# Tuning a nanobody against a Pseudomonas head-tail joining protein

A glycine marked the binding site on the Pseudomonas head-tail joining protein. Having no side chain, it left a stretch of strand exposed, and aromatic residues of the starting nanobody gathered around it. All structures and binding effects described here were computed, and none was measured.

The target, possibly a single domain of the protein: MALDFNSLLHGPVARIFGEQGQGAKALPLYTPPGGAAFEVDGVFDSAYVSLELLDGTTSSTLENTFGAALSAFQVKPVQNGMITIPRLGNTYYVRDVQPDGHGWVLLKLIKK

The starting nanobody: EVQLVESGGGLVQAGGSLRLSCVASGINVETSILAWYRQPPGNERDWVATIPGNIPRYADSVKGRFTVSRDNAKNTLYLQMNSLEPEDTATYYCWDGLSDIWGQGTLVTVSS

The predicted pose of the binder on its target:
């Protein structure tokens, strides 16, 4: 059996920097469209992101993201799935799914 | 329309017990993500417990003393609180993660 470098790297990253590693004891949950929720630890981030517009001015938008190992999902995450962050008491819809090609996935989120 | 109504709060001596109820309508407690939060006076709302299926999760401060459960026939979430301490004094809220709806809260006061 070959070692799965992505599982060996991405699992520890989620455990150390994810919700449990930040002192929260409630794991995040992913709810597929029409399906049952399951736990997925990962890294939630909420930050303003500055964008340069075509006319040279700058606009800021709030970006909420959830990063996790793709292997942590029992089914592949898709648009209109939901991510629940119990530490915050918030649930978000998945707007976009951005795999990095190395076993990590970044979910762009919209607050409900 | 989703509604959550908490009850069972009150004044209790340290070491005592209370059972909180959260009666839900418009959702199915069996298939939802349900949680209890508490807000101590003058402080931020803190996560207490989540029950997203068969295995509840608890904050470290209440583990071993509090038990979350549900009664699917009554569409009700419970929080059994034992060995209460003055630091458990807070308004306790029920939250449905899938609809992102909160109850009105029920006040628990633990006297020393």

That glycine, target Gly89, met binder Tyr37, Trp95 and Trp102. Binder Ile33 rested on target Leu29, Ala37 and Thr84, and binder Trp47 on target Lys25 and Ala26. Binder Arg57 and Asp60 formed salt bridges with target Glu39 and Lys25, respectively. Each nanobody mutant was compared with its parent, the best design up to that point.

## CDR3 and the target's C-terminus

D100P replaced a CDR3 aspartate that only grazed target Gly89. The mutant ranked higher and became the parent. Pro100 lay against target Lys112, and binder Ser99 gained a backbone hydrogen bond to the same lysine. Lysine has a long hydrocarbon stem, which may have suited the nonpolar ring.

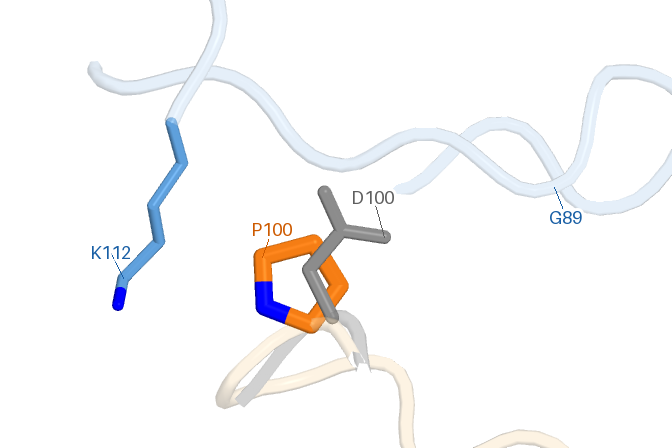
D100P near target Gly89 and Lys112, with the old side chain in gray, the new one in orange and target residues in blue. Throughout, dashed lines are the polar contacts of just the one model drawn; a bond that most other predictions lack is treated as absent in the text.

L98V shortened a CDR3 leucine that touched target Met82 and made a backbone hydrogen bond to target Lys112. The calculation strongly disfavored it. No reliable binding pose emerged, so any explanation was tentative: valine branches close to the backbone and may have lacked the necessary reach.

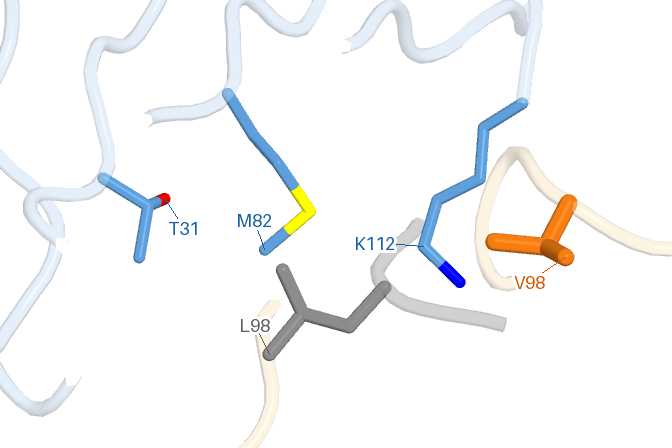
L98V, overlaid on the parent's pose, with target Thr31, Met82 and Lys112.

N28S/S99T/P100V altered binder Asn28 in CDR1, which had no lasting target contact, along with Ser99 and Pro100, which both engaged target Lys112. The combination was predicted to be beneficial and was carried forward. Val100 kept the packing against Lys112, while neither Ser28 nor Thr99 held a steady contact. With a hydrogen bond lost, the contacts did not explain the gain, and no single mutation could be credited.

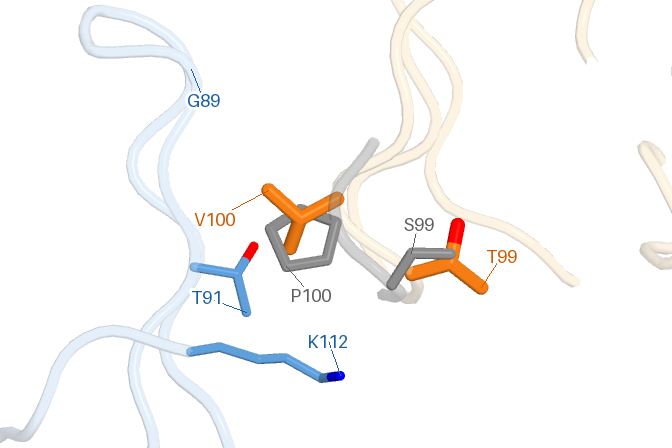
P100V and S99T beside target Gly89, Thr91 and Lys112.

## The Glu39 loop and the Gly89 strand

T50S/R57L/Y58E changed CDR2, where Thr50 brushed target Ala26 and Pro86, Arg57 paired with target Glu39, and Tyr58 skimmed target Lys25. This mutant ranked far lower and could not be placed with confidence. Removing a positive charge and adding a negative one near Glu39 was a plausible cause, though the mutations' effects could not be separated.

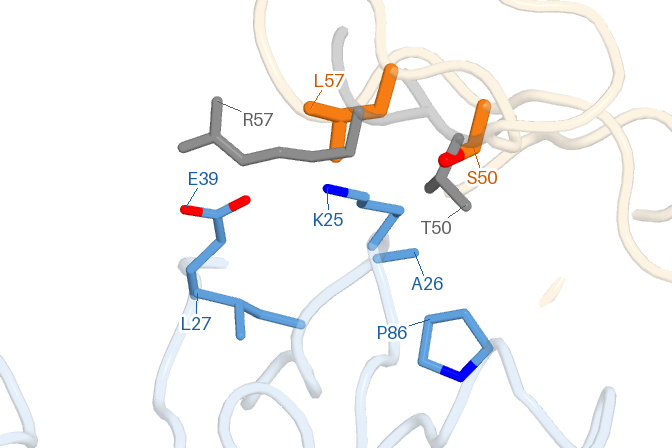
R57L and T50S with target Lys25, Ala26, Leu27, Glu39 and Pro86.

W95Q exchanged the CDR3 tryptophan lying across target Thr84, Gly89 and Asn90 for glutamine. The result was expected to be a much weaker binder. Gln95 hydrogen-bonded to the backbone of Gly89, apparently a poor substitute for a broad ring covering the strand.

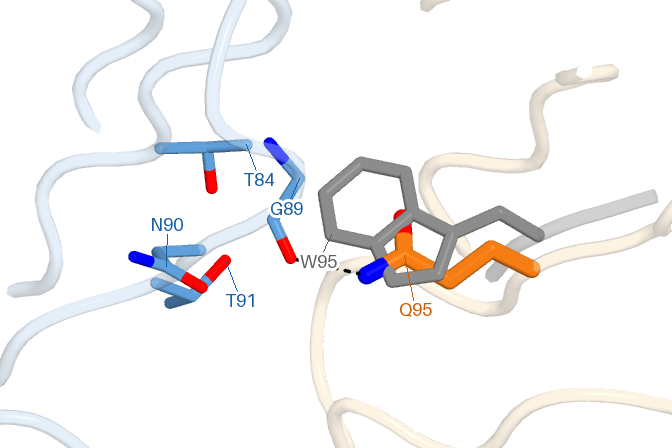
W95Q with target Thr84, Gly89, Asn90 and Thr91.

## CDR2 around target Leu29 and Glu39

P52V replaced a CDR2 proline in contact with target Leu29 and Glu39. The calculation favored this mutant, making it the new parent. Val52 packed against Leu29 alone, so the benefit may have come from releasing proline's constraint on the backbone.

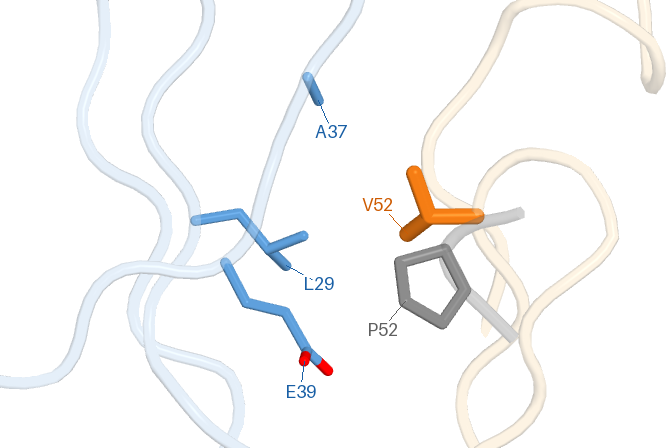
P52V beside target Leu29, Ala37 and Glu39.

N54S changed a CDR2 asparagine with no persistent target contact. It was predicted to be neutral and was not kept. Ser54 also found no steady partner. Elsewhere, binder Asp60 lost its salt bridge to target Lys25, hinting that this pair contributed little.

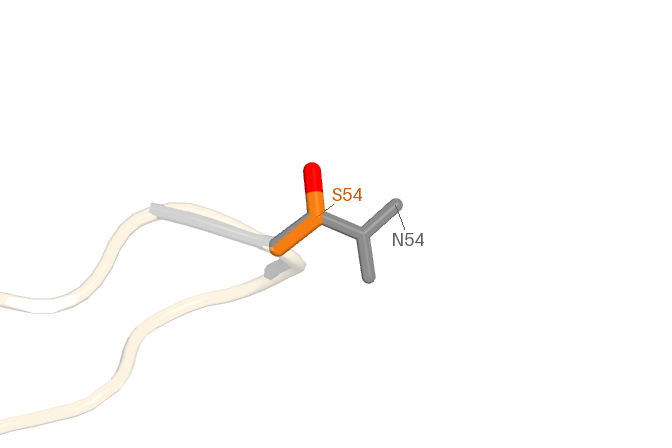
N54S, with no target residue close enough to draw.

V52A trimmed the valine resting on target Leu29. The mutant ranked about level with the parent, which stayed in place. Ala52 hardly reached Leu29, supporting the idea that being free of proline mattered more here than side-chain packing.

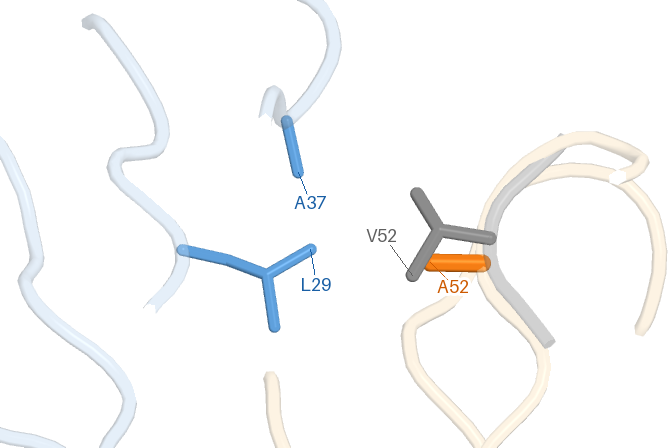
V52A with target Leu29 and Ala37.

P56L replaced another CDR2 proline, one without a stable partner on the target. The calculation showed no real preference, and Pro56 was retained. Leu56 likewise made no steady contact, and although binder Ile55 now leaned on target Glu39, that brought no evident advantage.

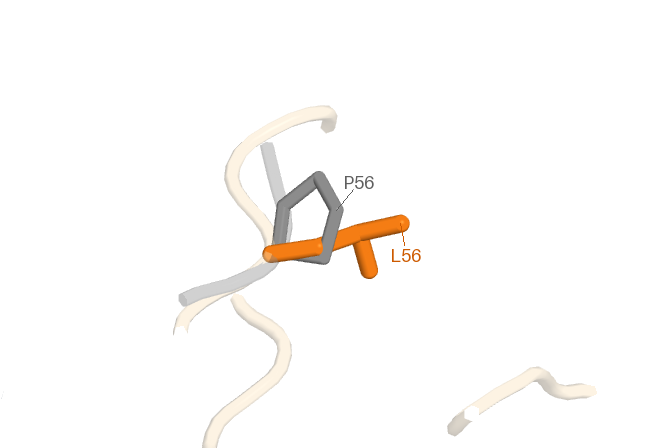
P56L, with no target residue near enough to be shown.

T50N/R57N/T99P changed binder Thr50 and Thr99, which lightly touched target Pro86 and Lys112 respectively, and Arg57, the partner of target Glu39. It was predicted to be strongly deleterious, and no dependable pose was found. The lost charge or a backbone restricted by Pro99 could each have contributed.

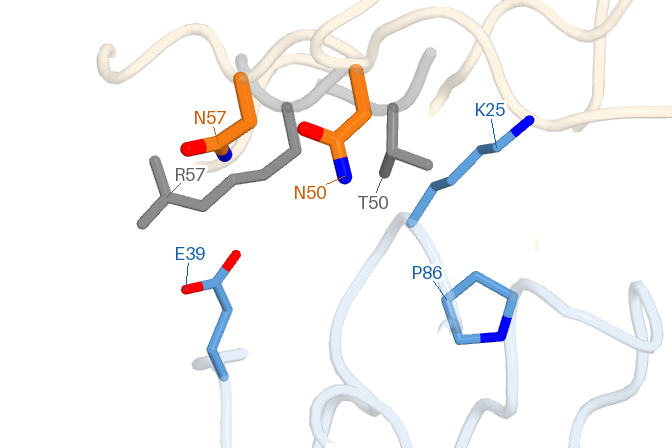
R57N and T50N with target Lys25, Glu39 and Pro86.

R57N alone replaced the arginine bridging to target Glu39. This mutant ranked lower. Asn57 still hydrogen-bonded to the glutamate, suggesting that a neutral donor could not fully replace a positive charge. The penalty was smaller than for T50N/R57N/T99P, so at least one of the other mutations had probably added harm there.

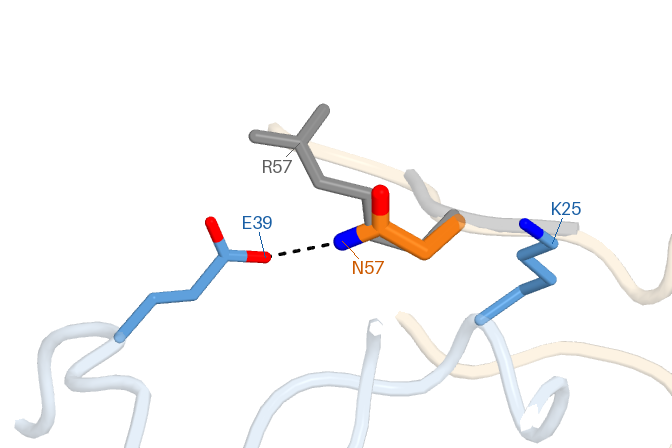
R57N beside target Lys25 and Glu39.

## CDR3 along the target strands, with its CDR2 neighbors

G97N added a side chain to the CDR3 glycine whose backbone hydrogen-bonded to target Thr91. The mutation was heavily disfavored by the calculation, and the pose became uncertain. Such a close backbone approach may have left no room for a side chain, or required a conformation that glycine adopts most easily.

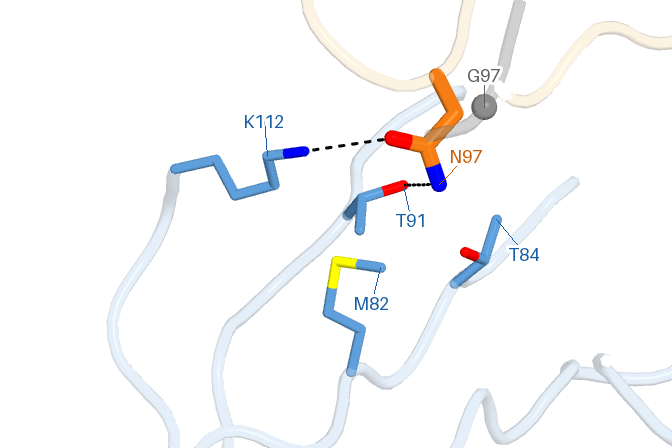
G97N with target Met82, Thr84, Thr91 and Lys112.

W95M put a flexible, nonpolar chain in place of the ring covering target Thr84, Gly89 and Asn90. The mutant was expected to be a weaker binder. Met95 retained only the Gly89 contact. Its penalty was milder than glutamine's, suggesting that nonpolar character helped but that tryptophan's breadth also mattered.

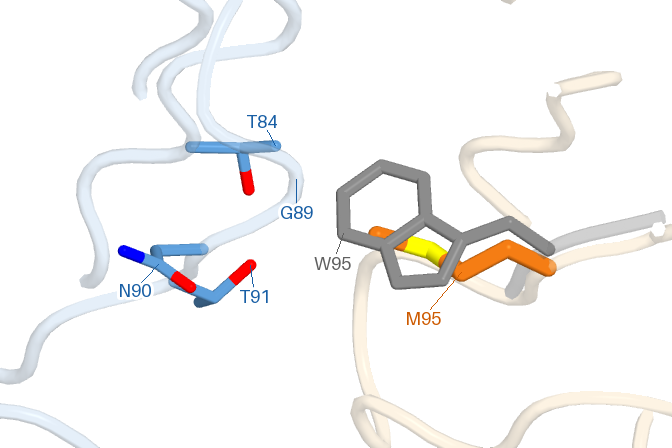
W95M with target Thr84, Gly89, Asn90 and Thr91.

R57L/W95F/L98D altered the arginine paired with target Glu39, the tryptophan over target Gly89, and Leu98, which in this parent rested on target Thr31. It ranked far below the parent and gave no trustworthy pose. A lost salt bridge, a smaller ring and a charge at a packing position were all possible causes, so phenylalanine's own effect remained unknown.

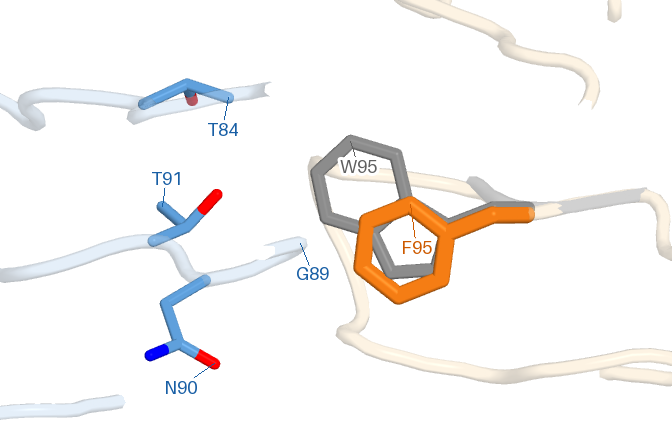
W95F, superimposed on the parent's pose, with target Thr84, Gly89, Asn90 and Thr91.

V100D restored the original aspartate where valine lay against target Lys112. This was predicted to be highly deleterious. Asp100 formed a salt bridge with target Lys111 in place of that packing. An exposed ion pair often barely repays the cost of shedding water, which may explain why designs with proline or valine here fared better.

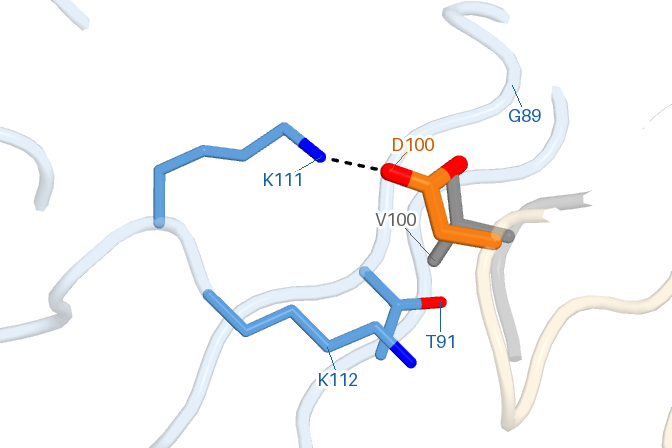
V100D with target Gly89, Thr91, Lys111 and Lys112.

V52A/W95R/G97D changed the valine on target Leu29, the tryptophan over target Gly89 and the glycine bonded to target Thr91. The calculation disfavored it by a wide margin and yielded no convincing pose. Because V52A alone had been neutral, the charged CDR3 residues were the likelier cause.

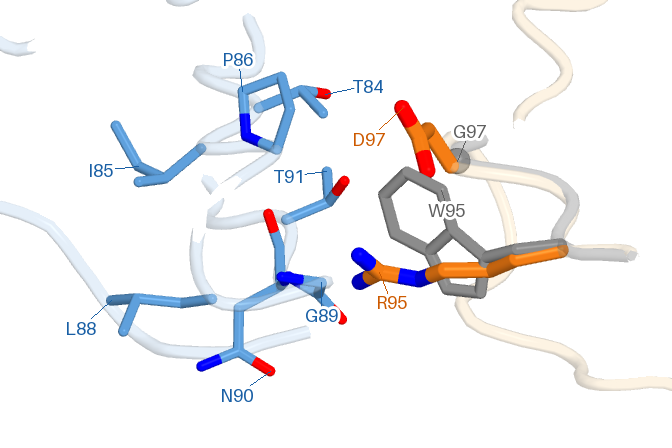
W95R and G97D, overlaid on the parent's pose, with target residues including Thr84, Gly89, Asn90 and Thr91.

V52I/W95G/G97N changed the same positions, facing target Leu29, Gly89 and Thr91. This mutant was expected to be a far weaker binder, and its placement was unresolved. G97N had been damaging alone and removing the tryptophan ring probably hurt too, leaving no way to judge Ile52.

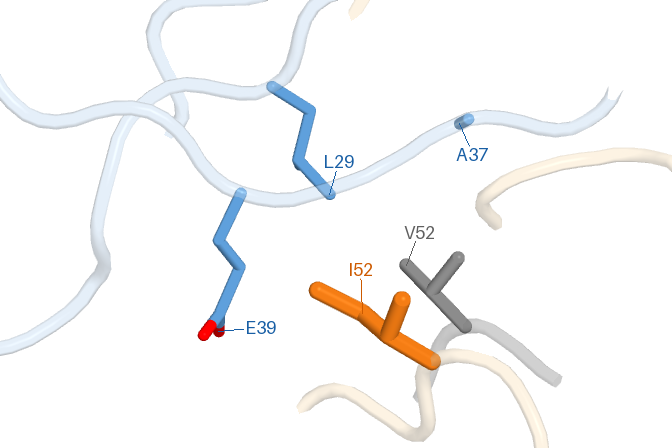
V52I, placed on the parent's pose, with target Leu29, Ala37 and Glu39.

## The interface as a whole

The best design was the parent established by P52V, carrying N28S/P52V/S99T/D100V relative to the start. It ranked far higher than the starting nanobody, and its interface was predicted with moderate confidence.

Its sequence: EVQLVESGGGLVQAGGSLRLSCVASGISVETSILAWYRQPPGNERDWVATIVGNIPRYADSVKGRFTVSRDNAKNTLYLQMNSLEPEDTATYYCWDGLTVIWGQGTLVTVSS

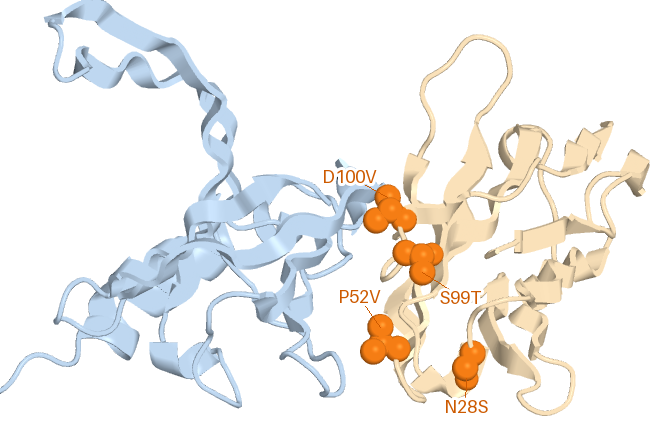
The final complex, with the target in pale blue, the binder in pale orange and side chains that differ from the start as orange spheres.

Against this target, the predictions favored a binder with a broad Trp95 ring over target Thr84, Gly89 and Asn90, a glycine at 97 beside target Thr91, and a positive Arg57 opposite target Glu39. They preferred leucine to valine at 98, a compact nonpolar residue at 100 against target Lys112, and valine or alanine to proline at 52. Binder Ile33, Tyr37 and Trp47 supplied further packing but were never varied, while the substitutions at 54 and 56 made little difference. The changes to avoid, by these predictions, were shrinking Trp95 or making it polar, adding a side chain at 97, removing the charge at 57 and placing aspartate at 100, even when a new hydrogen bond or salt bridge came in exchange.